An aspartate on a helix of bacterial acyl carrier protein sat in the middle of this site, with arginines and hydrophobic side chains from a nanobody gathered around it. That protein was the target, and the nanobody was altered one change at a time. Every structure and binding effect here was computed, so however plausible they look, none was measured.

Target sequence: MNAKTPPPTDEELLQGIAEVARQHLDFDGELTMDTPLIEAMKLDSLRLLTLVVELEDRFLVCLEEGDEDGVETVGDLVAVLRSRLA

Starting nanobody: QVQLVESGGGLVQAEGSLRLSCLVSGDIFNVYFIGWYRQAPGKQREFVARIFSDGGASYADSVRGRFTISKDNSKKTLYLQMGSLQPEDTAVYYCRLLAGGSYWGQGTQVTVSS

Backbone model:
Amino acid sequence: MNAKTPPPTDEELLQGIAEVARQHLDFDGELTMDTPLIEAMKLDSLRLLTLVVELEDRFLVCLEEGDEDGVETVGDLVAVLRSRLA
Amino acid sequence: QVQLVESGGGLVQAEGSLRLSCLVSGDIFNVYFIGWYRQAPGKQREFVARIFSDGGASYADSVRGRFTISKDNSKKTLYLQMGSLQPEDTAVYYCRLLAGGSYWGQGTQVTVSS
Repeated sequence: MNAKTPPPTDEELLQGIAEVARQHLDFDGELTMDTPLIEAMKLDSLRLLTLVVELEDRFLVCLEEGDEDGVETVGDLVAVLRSRLA
Repeated sequence: QVQLVESGGGLVQAEGSLRLSCLVSGDIFNVYFIGWYRQAPGKQREFVARIFSDGGASYADSVRGRFTISKDNSKKTLYLQMGSLQPEDTAVYYCRLLAGGSYWGQGTQVTVSS
């Protein structure tokens, strides 16, 4: 529970996603809020699971089944993370 | 079922202003954001502005300072106030809701003449 830590900004969430992608998915490209997740990070089922687990650990959140529905870009993922941190 | 209907587009002179509206209907839960995107001919659709579930707003760099996103929950309506419009703002503007799925409106055409 992170109740005493200020919630991350959009920039911090974006940076955290970039760090996880670099470290665990070997992605070294530029990330912006508009970056398409699947194409840019070459996500398959295993790589998506890795991304989710590592983001949960980094931001101390629990993502639920269905949170990925409709998520296409990095900005969409930021919005989901932001909702779970609120 | 969730429906989004945009309105308020049209032809406007450069440096002019326009306000877009998006009426949201249906049962909505697990809202992550509601926002605006645009697509110019021959280009990919791009983010313009969004309001997150916590009330915070975010803008694309190209519109920051010129556009203002807002919502009126009692009217179930999202707004985009566009000022200082330039020809490069010409596009179809789409309302989008991310809430247990991705929902898009039909789009409204904005044309800015020089």

Numbering runs sequentially along each chain and follows no antibody scheme. The central aspartate was the target's Asp76. Each variant was built on and compared with the baseline, meaning the best design up to that point.

## Variant 1: N30D

The binder's Asn30, in CDR1, had no steady contact with the target. The predicted effect of N30D was a large decrease in binding, and the baseline stayed. The variant could not be placed on the target with confidence. Extra negative charge near an acidic surface may have been unwelcome in this background, but the contacts did not explain the loss.

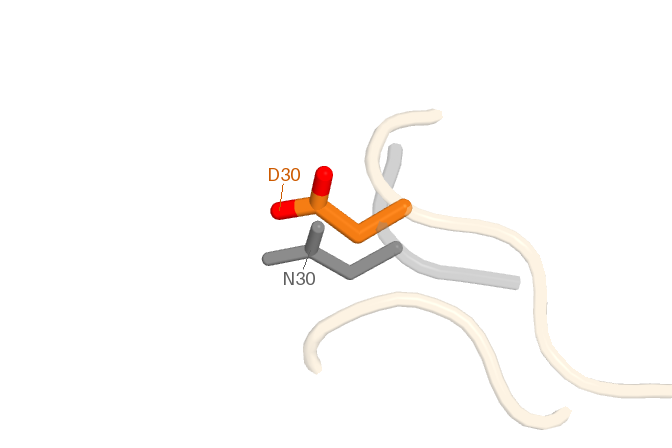
N30D overlaid on the earlier pose, with the old side chain gray and the new one orange; target residues, blue in these close-ups, are too distant to be drawn here. Only one of the repeated predictions is pictured each time, with dashes for its possible hydrogen bonds; the text goes by what most predictions agree on, which may be fewer bonds.

## Variant 2: S102Y

Ser102, in the binder's CDR3, rested against the target's loop residue Gly70. Taken alone, S102Y was expected to bind far less tightly than the baseline, so it was dropped. No reliable pose emerged. Glycine lets a partner approach the backbone closely, and a tyrosine ring probably needed more room than that spot offered.

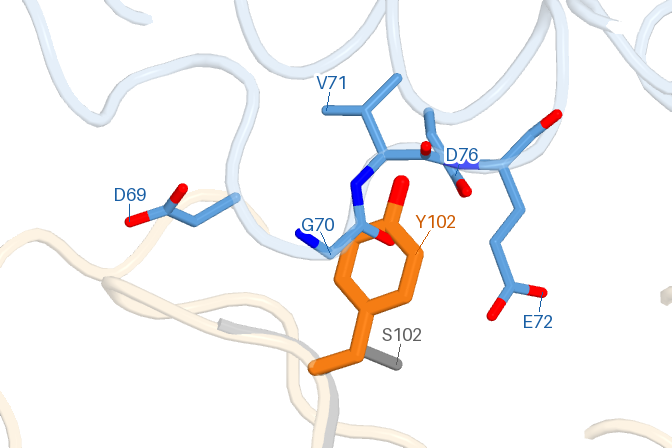
S102Y overlaid on the earlier pose, with target residues Asp69, Gly70, Val71, Glu72 and Asp76.

## Variant 3: Y32K

The binder's Tyr32, in CDR1, hydrogen-bonded to the target's Asp67 and lay against it, Ala79, Val80 and Ser83. In this binder, Y32K was predicted to boost binding, and it became the baseline.

Lys32 formed a salt bridge with Asp67 while keeping the packing on Ala79, Val80 and Ser83. Lysine likely suited the spot because its hydrocarbon stem could cover the small nonpolar residues while its charged tip reached the acid. The apparent cost was a positive charge close to the target's Arg84.

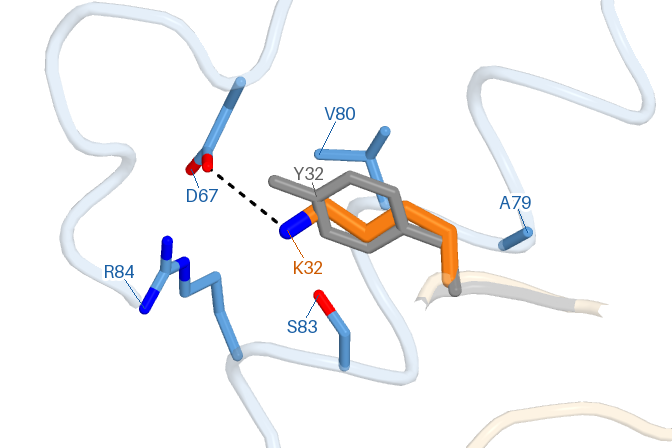
Y32K with target residues Asp67, Ala79, Val80, Ser83 and Arg84.

## Variant 4: G56T

Gly56, in CDR2, only grazed the target's Arg82. Carrying G56T, the binder was predicted to bind worse than the baseline, and the change was not kept. Thr56 did pack against Arg82, so the added contact brought no net benefit. Perhaps the loop needed a backbone shape that glycine adopts easily and a branched residue resists.

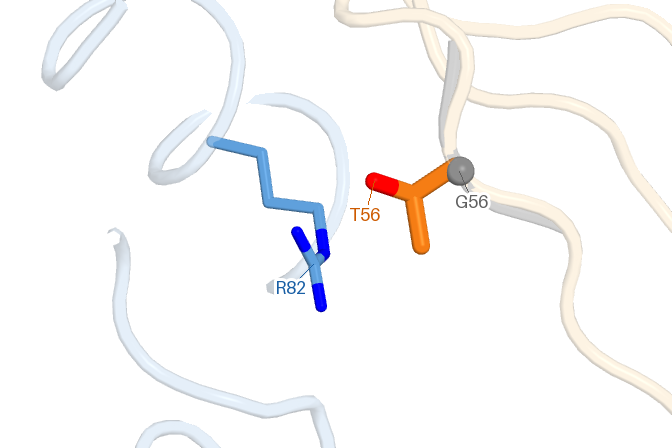
G56T with the target's Arg82.

## Variant 5: L98F

The binder's Leu98, in CDR3, sat against the target's Gly70 and Asp76. Computed binding fell sharply with L98F, leaving the baseline in place. The complex had no dependable model. Both side chains are hydrophobic, so the likely trouble was shape, with a broad, rigid ring failing to fit where leucine had.

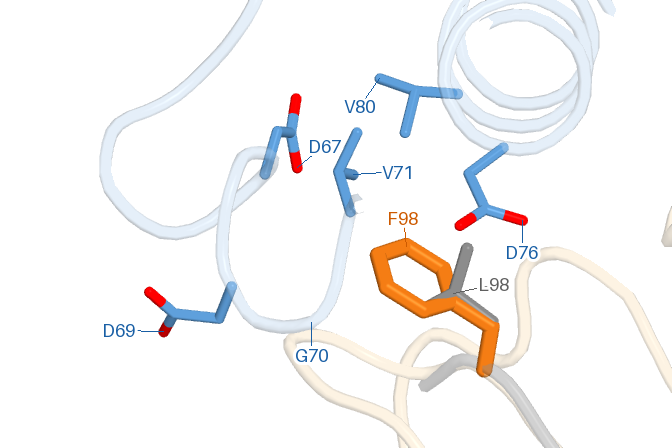
L98F overlaid on the earlier pose, with target residues Asp67, Asp69, Gly70, Val71, Asp76 and Val80.

## Variant 6: N30D

With Lys32 now in the binder, Asn30 lightly brushed the target's Arg84. On this background, the N30D variant was expected to bind more tightly than the baseline, and it was carried forward.

Asp30 made a salt bridge with Arg84, although it also lay near the target's acidic Glu64 and Asp67. The same change had fared very badly beside Tyr32, so its value depended on position 32. Plausibly, Lys32 offset the nearby acids while Asp30 eased the repulsion between Lys32 and Arg84.

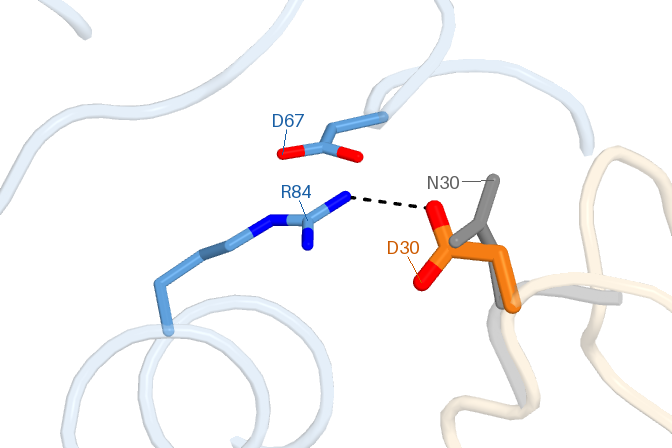
N30D with target residues Asp67 and Arg84.

## Variant 7: G56Y

The binder's Gly56 still made only glancing contact with the target's Arg82. G56Y was predicted to reduce binding greatly and was discarded. Tyr56 packed on the target's Asp10 and Arg82, and the binder's Asp54 gained packing on Arg82 too. As with threonine, more contact came with a poorer result, which suggested that this loop preferred glycine's flexibility or small size.

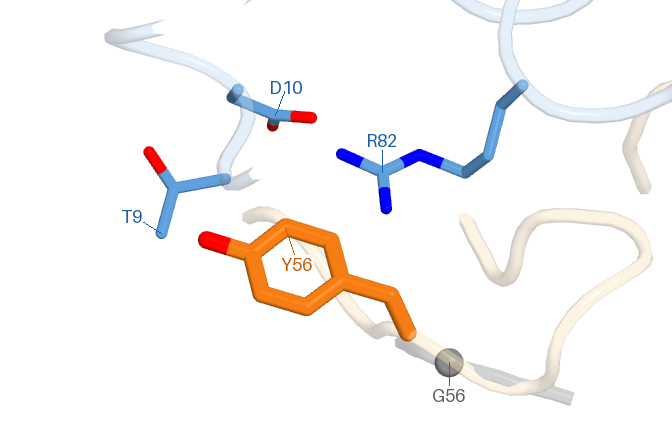
G56Y with target residues Thr9, Asp10 and Arg82.

## Variant 8: D30Q

The binder's Asp30 paired with the target's Arg84 and sat close to Glu64 and Asp67. With D30Q, the binder was modelled as binding worse than the baseline, so Asp30 stayed. Gln30 merely skimmed those residues. Going neutral removed the repulsion along with the salt bridge, and the result implied that the bridge was worth more.

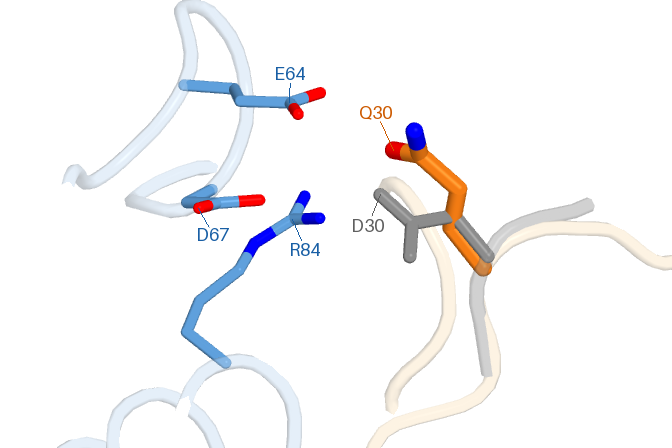
D30Q with target residues Glu64, Asp67 and Arg84.

## Variant 9: R50Q

Arg50, in the binder's CDR2, formed a salt bridge with the target's central Asp76. The predicted effect of R50Q was a decrease in binding, and it was not adopted. Gln50 made only faint contact with the target's Met33 and Gly75. Being shorter and uncharged, glutamine apparently could not replace arginine as a partner for Asp76.

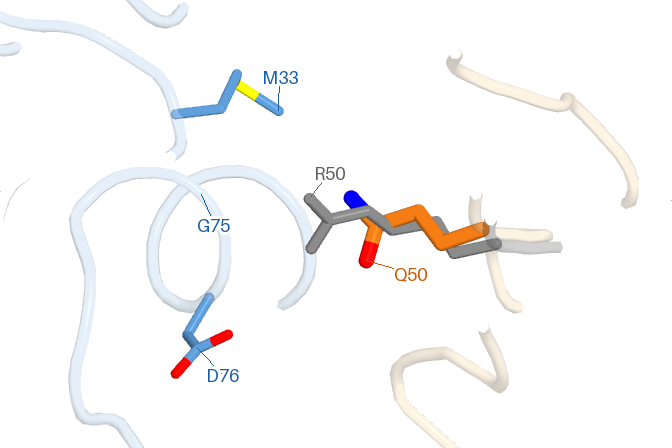
R50Q with target residues Met33, Gly75 and Asp76.

## Variant 10: R96L

The binder's Arg96, in CDR3, also formed a salt bridge with the target's Asp76, and it hydrogen-bonded to the backbone of Gly70. Taken alone, R96L was expected to bind much less tightly, and the baseline held. No convincing pose was found. Leucine has neither a charge nor a side-chain hydrogen-bond donor, so it presumably lost the link to both helix and loop.

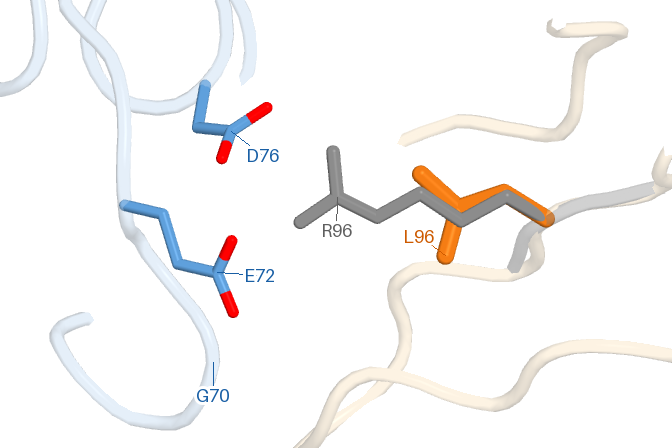
R96L overlaid on the earlier pose, with target residues Gly70, Glu72 and Asp76.

## Variant 11: G100K

Gly100, in CDR3, hardly touched the target's Asp69. In this binder, G100K was predicted to improve binding, and it joined Y32K+N30D in the baseline.

Lys100 formed a salt bridge with the target's Glu64, hydrogen-bonded to the backbone of Glu65 and lay along Gly66 and Asp67. A long, positive side chain seemed well matched to this acidic loop. Those gains apparently outweighed its nearness to the target's Arg84 and the loss of packing between the binder's Phe52 and the target's Asp10.

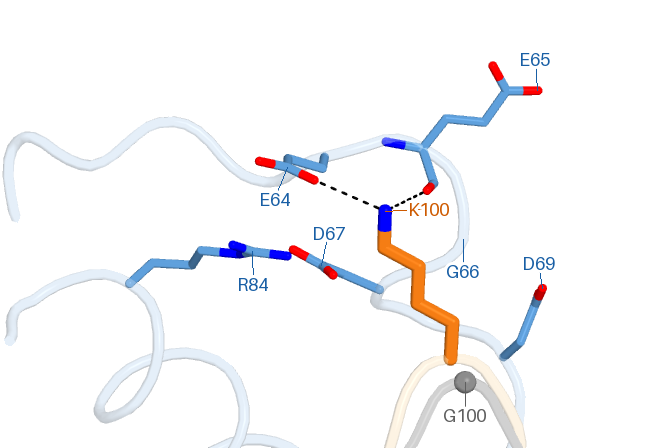
G100K with target residues Glu64, Glu65, Gly66, Asp67, Asp69 and Arg84.

## Variant 12: G101S

The binder's Gly101, in CDR3, made a backbone-to-backbone hydrogen bond with the target's Asp69. Carrying G101S, the binder was predicted to bind far worse than the baseline, and glycine was retained. The variant's placement was uncertain. Serine has the same backbone groups, so the likely problem was that even a small side chain crowded the contact or bent the loop differently.

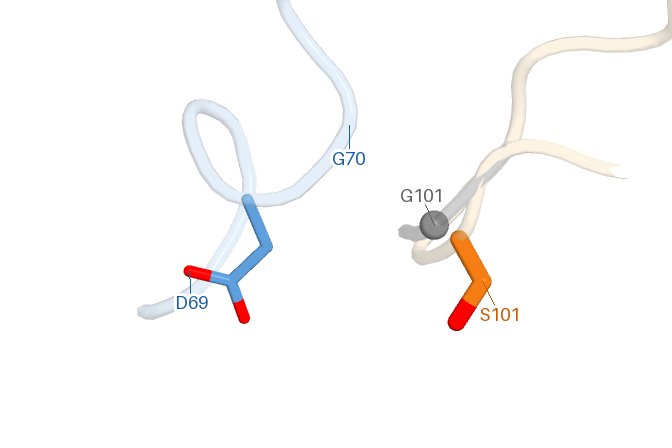
G101S with target residues Asp69 and Gly70.

## Variant 13: R96S

The binder's Arg96 still linked the target's Asp76 to the Gly70 backbone. Computed binding dropped steeply with R96S, which was set aside. Again there was no trustworthy pose. A small polar residue had now fared as badly as a hydrophobic one, pointing to a need for arginine's combination of reach, charge and hydrogen-bond donors.

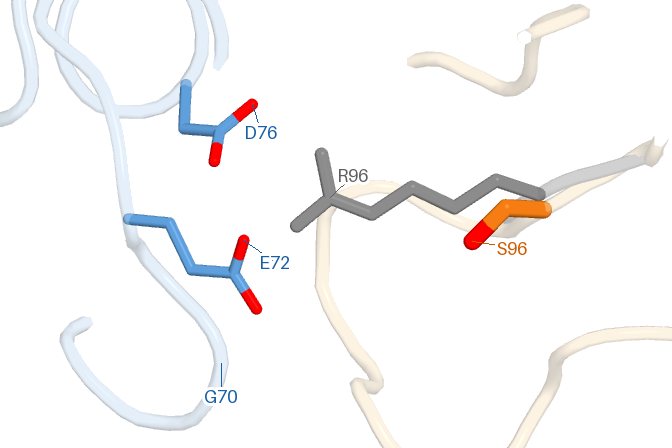
R96S overlaid on the earlier pose, with target residues Gly70, Glu72 and Asp76.

## Variant 14: D54K

Asp54, in the binder's CDR2, formed a salt bridge with the target's Arg82. On its own, D54K was expected to bind far less tightly than the baseline and was not kept. The model did not settle on a clear binding mode. Reversing the charge probably turned attraction into repulsion, since this edge of an otherwise acidic site was positive.

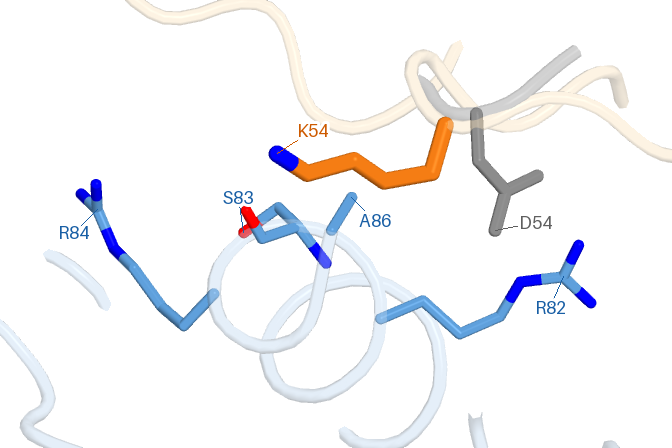
D54K overlaid on the earlier pose, with target residues Arg82, Ser83, Arg84 and Ala86.

## Variant 15: K100Q

The binder's Lys100 ran along the target's loop from Glu64 to Asp67, with a salt bridge, a hydrogen bond and packing, and lay near Arg84. K100Q was predicted to reduce binding heavily, so lysine stayed.

Gln100 only grazed the target's Asp69. The binder's Phe52 regained its contact with Asp10, but Gly101 lost its backbone hydrogen bond to Asp69. Glutamine seemed to offer neither lysine's grip on the acidic loop nor the freedom that glycine had allowed.

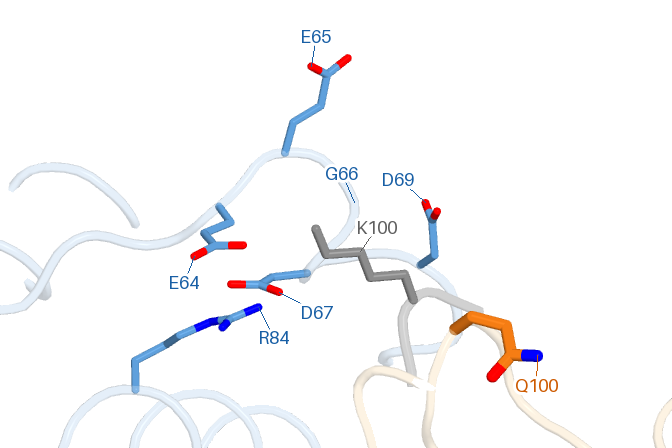
K100Q with target residues Glu64, Glu65, Gly66, Asp67, Asp69 and Arg84.

## Variant 16: K32L

The binder's Lys32 paired with the target's Asp67, covered Ala79 and Val80, and sat near Arg84. With K32L, the binder was predicted to bind much worse than the baseline, which was left unchanged. No pose could be assigned with confidence. Tyrosine and lysine had each given Asp67 a polar partner, which leucine could not. Losing the positive charge may also have left the binder's Asp30 unbalanced near the target's acids.

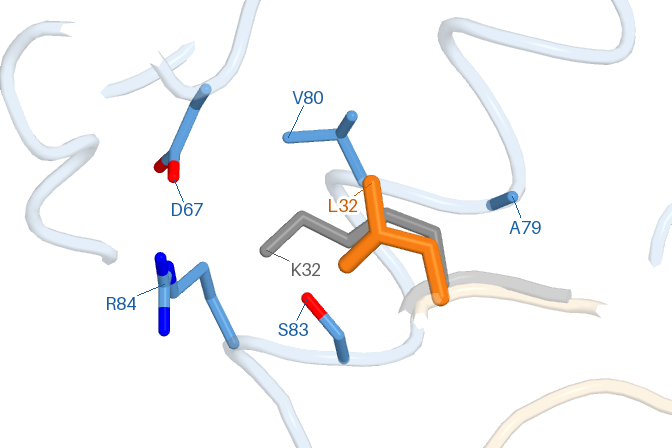
K32L with target residues Asp67, Ala79, Val80, Ser83 and Arg84.

## What the target wants

The best design carried Y32K+N30D+G100K. It had a confidently modelled interface and was predicted to bind far better than the starting nanobody.

Final nanobody: QVQLVESGGGLVQAEGSLRLSCLVSGDIFDVKFIGWYRQAPGKQREFVARIFSDGGASYADSVRGRFTISKDNSKKTLYLQMGSLQPEDTAVYYCRLLAKGSYWGQGTQVTVSS

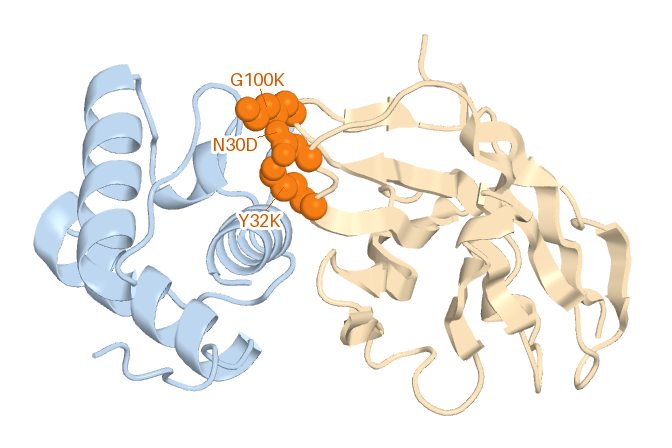
The whole final complex, with the target pale blue, the binder pale orange and the side chains that differ from the start as orange spheres.

The predictions favored charges matched to their local partners. On the binder, that meant Arg96 and Arg50 for the target's Asp76, Lys32 for Asp67, and Lys100 for Glu64 and the adjoining backbone. The target's positive edge called for acids: Asp54 opposite Arg82 and Asp30 opposite Arg84, the latter helping only once Lys32 was present.

Around the target's Asp69 and Gly70, the predictions favored a close fit from the binder's Leu98, Gly101 and Ser102. The binder's Phe33 and Phe52 packed on the helix around Ala79, and its framework Arg45 paired with the target's Glu72, but none of these was varied, so their importance remained untested.

By these predictions, the things to avoid were neutralizing or reversing the paired charges, putting aromatic rings at binder positions 98 or 102, and replacing Gly56 or Gly101, even where a new side chain added contact.